The target was a thioredoxin-like fold domain-containing protein from Sulfurimonas.

Target sequence: MKKIILFITLLFFSSSLSAIEEIKSMSQLKEHKLILLAFEKNGCPWCVRYKNVLNSESIKKYQTDVKFFKAQKWSEVFKKFTKKFDKKIVIYPMTYIIELDQNNESKIVHEIYGYQTVEYLEDLFTNELLLK

Starting minibinder: NPFSPLPPMNREEFIAAVKDIVAEAEELERRGELTEDTAEDLMIELRFYENAYRRHKILVRKGLIPQ

Computed backbone of the complex, before any changes:
Amino acid sequence: MKKIILFITLLFFSSSLSAIEEIKSMSQLKEHKLILLAFEKNGCPWCVRYKNVLNSESIKKYQTDVKFFKAQKWSEVFKKFTKKFDKKIVIYPMTYIIELDQNNESKIVHEIYGYQTVEYLEDLFTNELLLK
Amino acid sequence: NPFSPLPPMNREEFIAAVKDIVAEAEELERRGELTEDTAEDLMIELRFYENAYRRHKILVRKGLIPQ
């Protein structure tokens, strides 16, 4: 009884405090069908605002369908990702929407330049990515 | 449109962003990674901050935001 209550409490707190996970390796791109990957850097005030948007109730509800990741400029993933996809990231935050195709190949399907609003992201999710 | 996403940047924010760019360039040089390509990327980023600061100054001049 007490162990079950503690376990349920930990699950509840984890879901209520959904934080954007930092991606640690390129292999994590293949663990999810649809990914939002946001690149950030230190000293980036728009990155703080954007993180607040991504953690808002209106946007975080999409985490059941889209895995949210973040990565730092110059991290291992930053270097490997930009080389693999031939990308130059010159504005922060910079967000890529990544899908796995039927051959388990990662493809960039959308690029989001800079800070974007709740309205922009809701439109993207509902009208372009999760349309069924 | 890459010129649209950034909010206006006041003077203090702009100075801090420039200092961060300089610090990054110095770190890249120390690691032997300051190339024409990485320097160009930093200069493009700086241009975005300059444009955001210019937008701030315009909005202040029009009375739409405080100094």

All structures and binding effects here were predicted by a computer model, and none were measured.

## Design 1: M9→F and E45→D

The binder's loop residue M9 rested against target W46, while E45, in helix 2, formed a salt bridge with target K41. With M9→F and E45→D, predicted binding was far weaker than for the starting design, and the binder could not be placed reliably. The bulkier ring, the shorter acid or both may have been responsible.

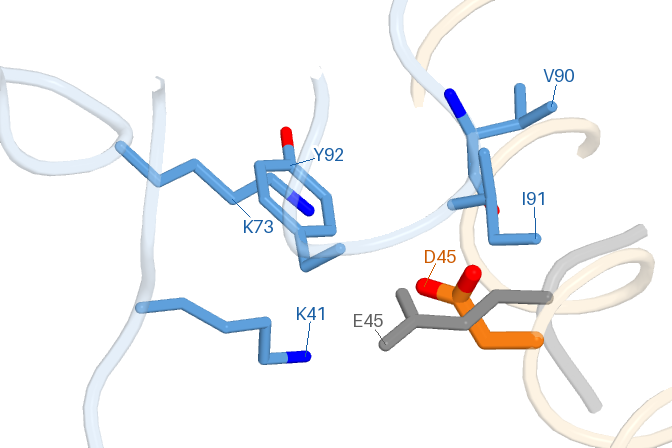
E45→D overlaid on the earlier pose, with the old side chain gray, the new one orange, and target K41, K73, V90, I91 and Y92 blue. These views use one predicted model apiece and draw its polar contacts as dashes; the discussion ignores those that don't recur across predictions.

## Design 2: E24→Q and R31→K

In binder helix 1, E24 formed salt bridges with target K41 and K73 and a hydrogen bond to W74, whereas R31 had no consistent partner. The pair E24→Q and R31→K badly underperformed the start in silico, leaving the binding mode uncertain. Losing E24's charge seemed the likelier cause, though neither substitution was tested alone.

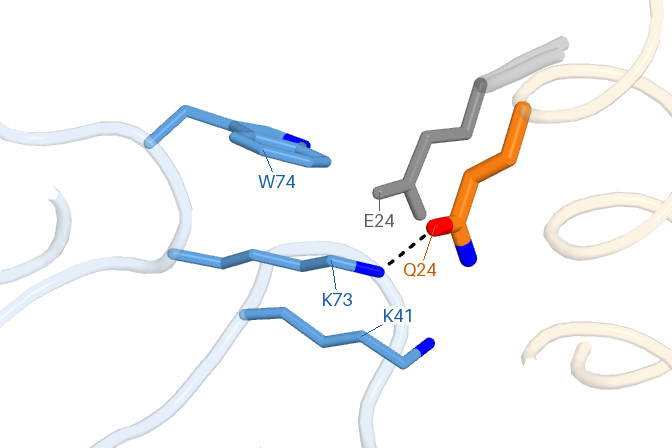
E24→Q beside target K41, K73 and W74.

## Design 3: P7→F and E45→I

P7→F replaced a loop proline lying against target W46, and E45→I removed an acid paired with target K41. The combination was computed to be highly unfavorable relative to the start. No dependable complex emerged, and the two effects could not be separated.

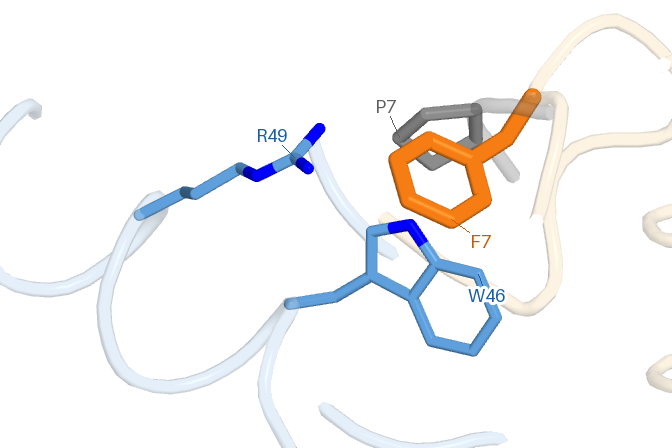
P7→F overlaid on the earlier pose, near target W46 and R49.

## Design 4: E45→L and Y49→Q

Both substitutions fell in helix 2, with E45→L at the salt bridge to target K41 and Y49→Q at a contact with target W46. Predicted binding was weaker than at the start, and the binder's placement was unclear. Lost charge pairing or lost aromatic packing could each have contributed.

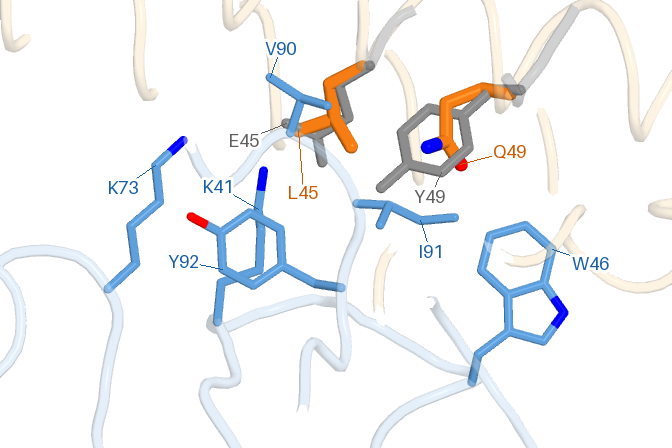
E45→L and Y49→Q overlaid on the earlier pose, among target residues including K41, W46 and I91.

## Design 5: E45→K

On its own, E45→K reversed the charge facing target K41. The predicted effect was strongly negative, so the starting design remained the current lead. The model found no convincing arrangement, plausibly because lysine turned an attraction to K41 into repulsion.

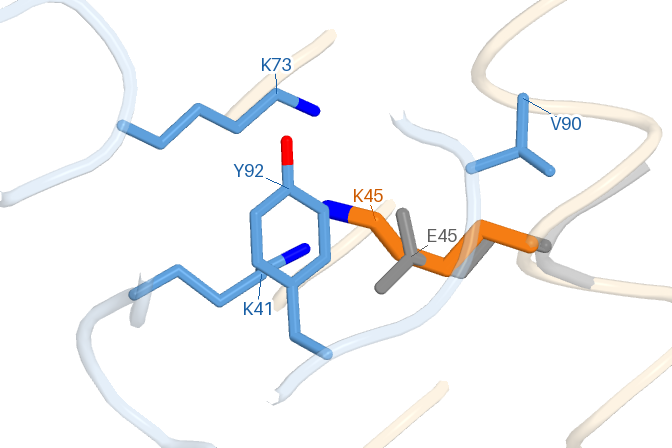
E45→K overlaid on the earlier pose, with target K41, K73, V90 and Y92.

## Design 6: D20→S

D20→S put a small, neutral side chain in helix 1, where aspartate had leaned on target G43. It outperformed the start in silico and became the current lead. Serine kept that contact and hydrogen-bonded to the backbone of target N42, while binder E45 gained packing against target Y92. A compact hydroxyl probably suited this loop's backbone better than a carboxylate did.

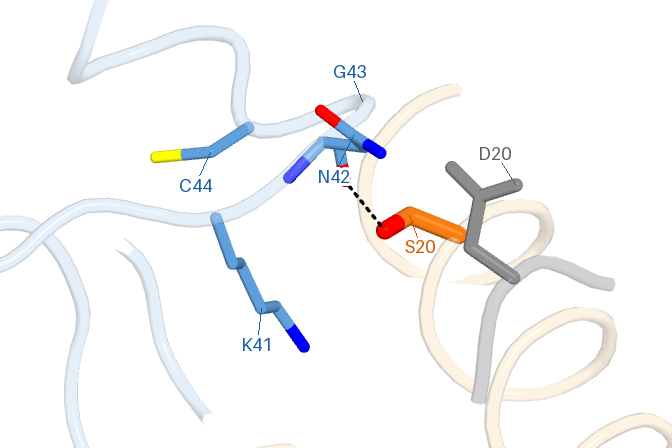
D20→S next to target K41, N42, G43 and C44.

## Design 7: F48→L

The helix 2 residue F48 covered target I91. With F48→L, the design was expected to be a weaker binder than the current lead. Leucine still reached I91, but among other shifts, binder E45 lost its packing with target Y92. The broader aromatic ring may have filled this hydrophobic patch better.

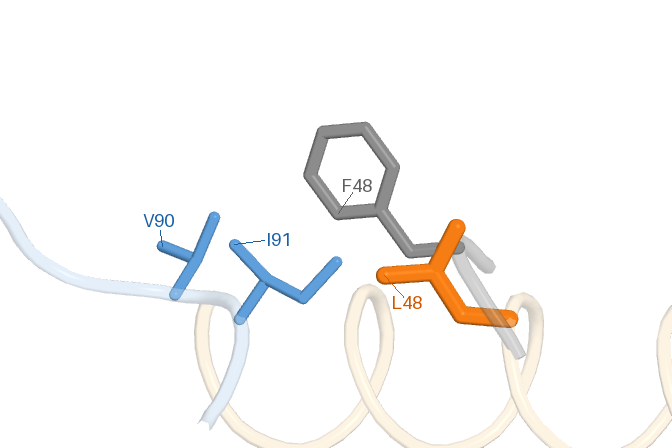
F48→L alongside target V90 and I91.

## Design 8: P5→N and A16→I

P5→N changed a loop residue whose backbone hydrogen-bonded to target Q116, and A16→I enlarged a helix 1 residue that only grazed target G43 and P45. Predicted binding was stronger, and both substitutions joined S20 in the current lead.

N5 merely brushed the target, while I16 nestled against G43 and P45. Filling that gap was a plausible source of the gain, although the paired change left the credit unresolved.

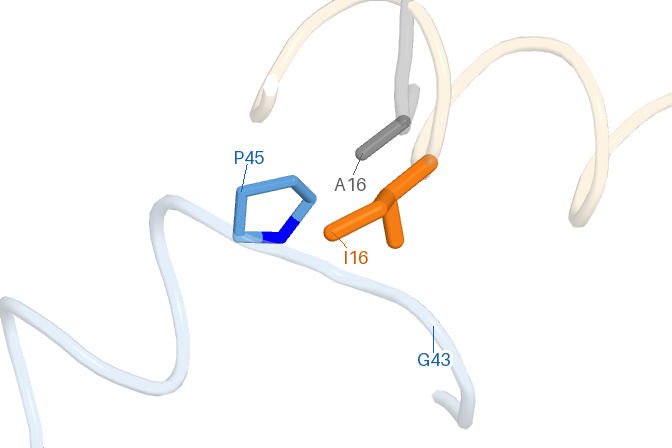
A16→I facing target G43 and P45.

## Design 9: P7→L

In the current lead, loop residue P7 touched target W46 and Y115. P7→L left predicted binding about the same and was not kept. Leucine lay against target Y115 and Q116 instead, and binder I16 lost contact with target G43. The gains and losses may have roughly cancelled.

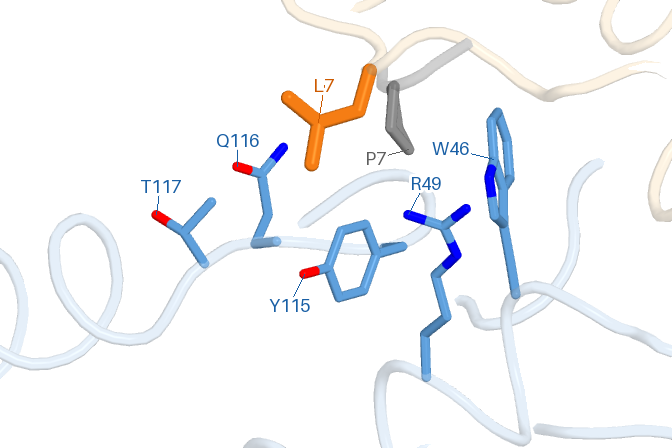
P7→L with target W46, R49, Y115, Q116 and T117.

## Design 10: D41→S

D41, in helix 2, paired with target K88 and touched V90. D41→S was computed to be roughly neutral, and the current lead stood. Serine scarcely reached either residue, but binder E40 picked up a salt bridge to K88, which probably compensated.

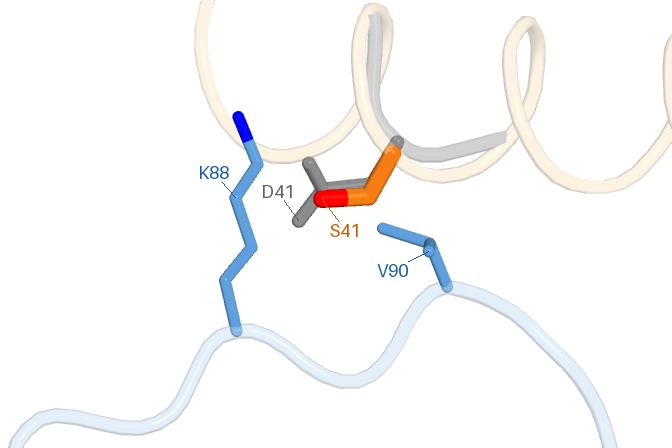
D41→S near target K88 and V90.

## Design 11: F3→H

F3→H placed a smaller, more polar ring in the binder's opening loop, where phenylalanine met target Y113. This design underperformed the current lead in silico. Histidine only skimmed target I91, and binder Y49 lost a hydrogen bond to the backbone of target Y92. Phenylalanine had likely helped anchor the loop.

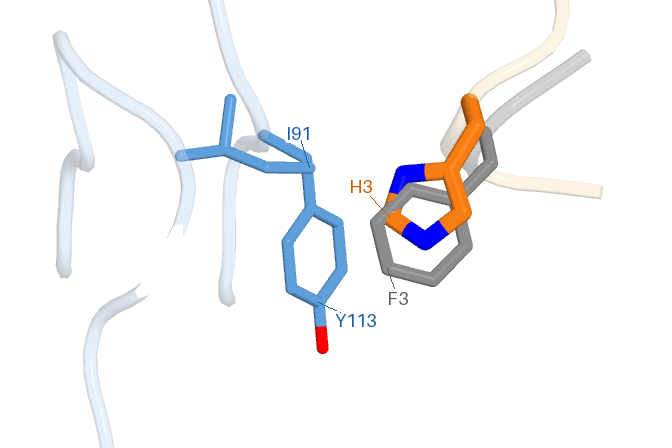
F3→H beside target I91 and Y113.

## Design 12: I16→T and E45→D

I16→T shrank the helix 1 contact with target G43 and P45. E45→D shortened the acid that paired with target K41 and lay against V90 and Y92. Together they made predicted binding far weaker than the current lead's.

T16 hardly reached G43, and D45 formed salt bridges with target K41 and K73 but lost the packing. Charge alone was apparently not enough, though either substitution could have driven the decline.

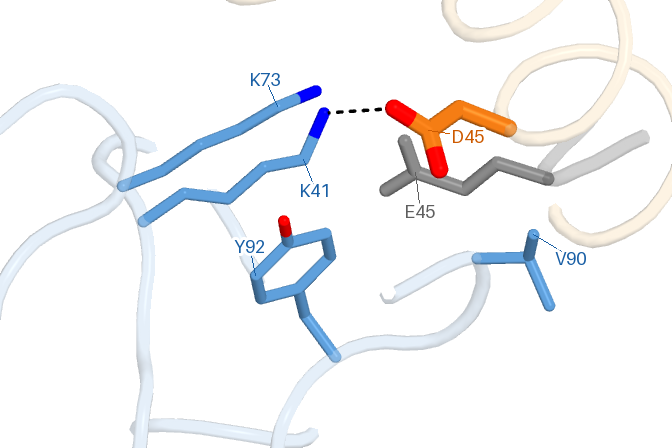
E45→D among target K41, K73, V90 and Y92.

## Design 13: E13→R

E13, in helix 1, sat against target P45 and formed a salt bridge with R49. Against the current lead, E13→R was computed to be very unfavorable. No reliable bound structure resulted, consistent with repulsion between two arginines.

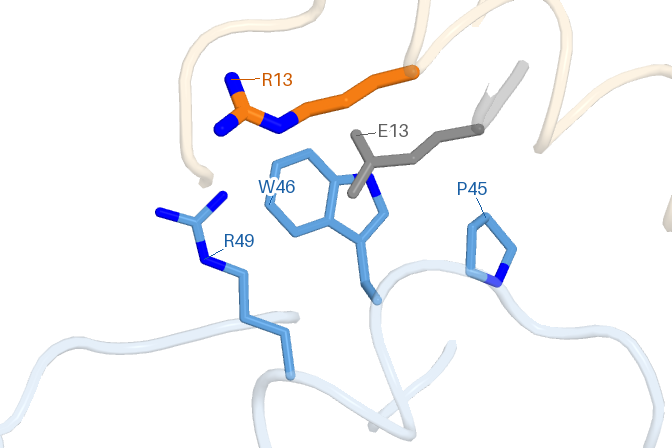
E13→R with target P45, W46 and R49.

## Design 14: E13→Y and A52→L

E13→Y removed the same partner of target R49, while A52→L added bulk where helix 2 met target W46. The design fell far behind the current lead in silico. Y13 still touched target P45 and L52 still touched W46, but the salt bridge was gone and contacts shifted elsewhere. The missing charge was one possible cause, and crowding by leucine another.

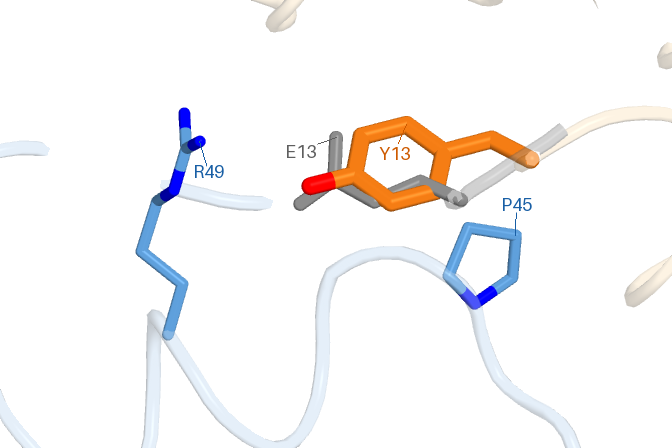
E13→Y next to target P45 and R49.

## Design 15: L6→V

The binder's loop residue L6 spanned target W46 and I91. L6→V had a negative predicted effect on the current lead. Valine retained both contacts, yet binder F3 lost target Y113 and binder I16 lost target G43. The shorter side chain may have changed how the binder settled.

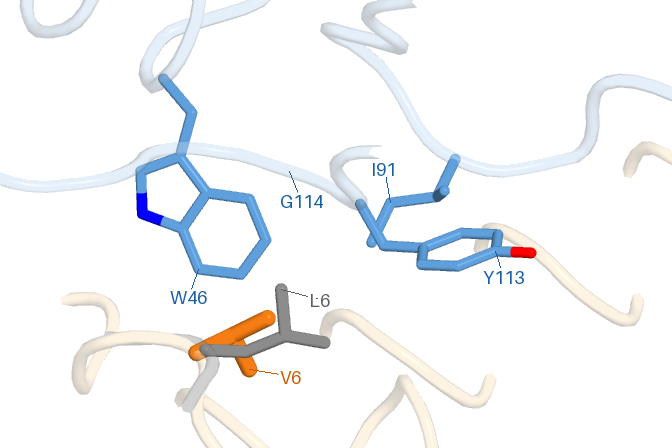
L6→V amid target W46, I91, Y113 and G114.

## Design 16: E13→A

E13→A trimmed the glutamate contacting target P45 and R49 to a methyl group. The result was expected to be a much weaker binder than the current lead. Alanine made no lasting contact, and the binder's nearby I16 lost its packing too. Since alanine added neither bulk nor positive charge, this suggested that the glutamate's own interactions mattered.

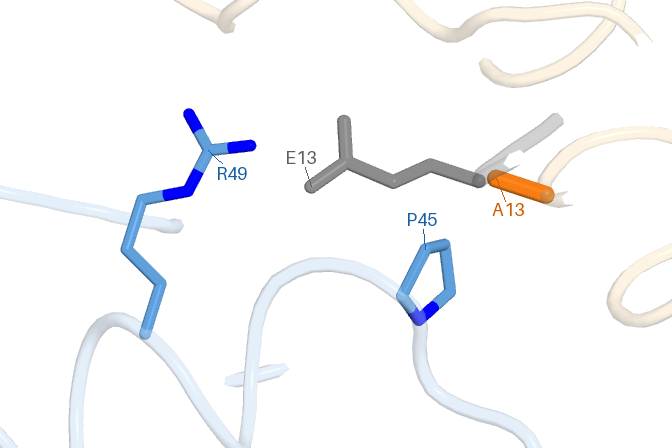
E13→A opposite target P45 and R49.

## Design 17: M9→I

M9→I swapped the flexible loop methionine on target W46 for a branched side chain. The substitution was computed to be favorable over the current lead and was kept. Isoleucine engaged both target P45 and W46, and W46 also gained a hydrogen bond with binder P7's backbone and packing from binder F48. A snugger fit around the tryptophan may have outweighed contacts lost elsewhere, including those with target Y92.

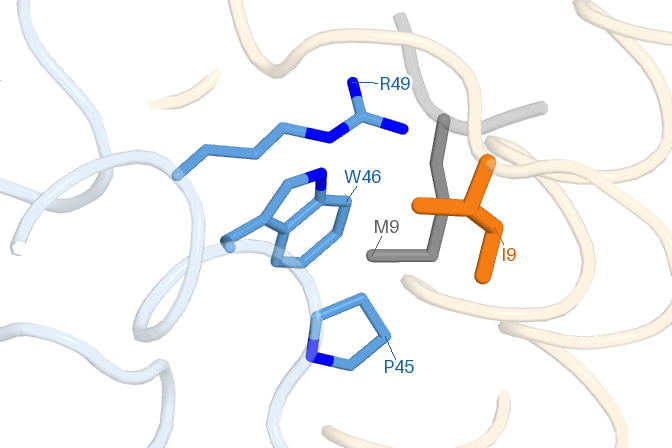
M9→I beside target P45, W46 and R49.

## The final design

Design 17 ranked best overall. It carried P5→N, M9→I, A16→I and D20→S, and its predicted binding was far stronger than the starting design's, with a confidently modelled interface.

Final sequence: NPFSNLPPINREEFIIAVKSIVAEAEELERRGELTEDTAEDLMIELRFYENAYRRHKILVRKGLIPQ

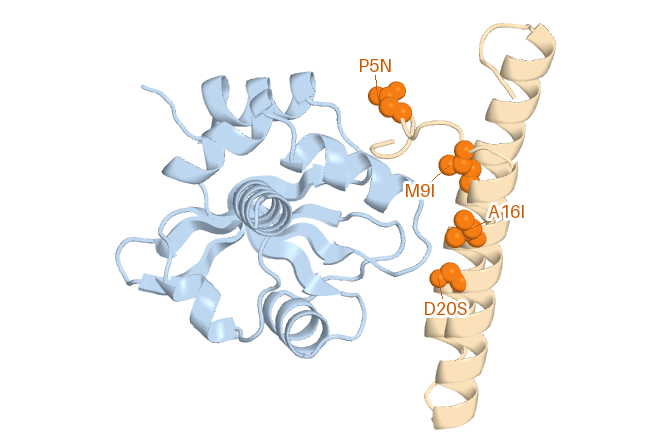
The whole final complex, with the target pale blue, the binder pale orange and side chains that differ from the start as orange spheres.

## What this target wants from a binder

The predictions favored glutamates facing the target's basic residues: binder E13 with target R49, binder E45 with target K41, and binder E24 with target K41 and K73. Every design that altered one of them fared worse, although E24 was changed only as part of a pair. The acid at binder position 41 was dispensable, apparently because a neighbor could take over.

They also favored hydrophobic cover for target P45, W46, I91 and Y113. On the binder, phenylalanine beat histidine at position 3 and leucine at 48, leucine beat valine at 6, and isoleucine beat methionine at 9. Binder P7, Y49 and A52 completed the packing around W46. Along the target's N42 and G43, the preference was for a small hydrogen-bonding serine at binder position 20 and, less certainly, isoleucine at 16.

By these predictions, the changes to avoid were reversing or removing the key negative charges and shrinking the hydrophobic side chains at binder positions 3, 6 and 48.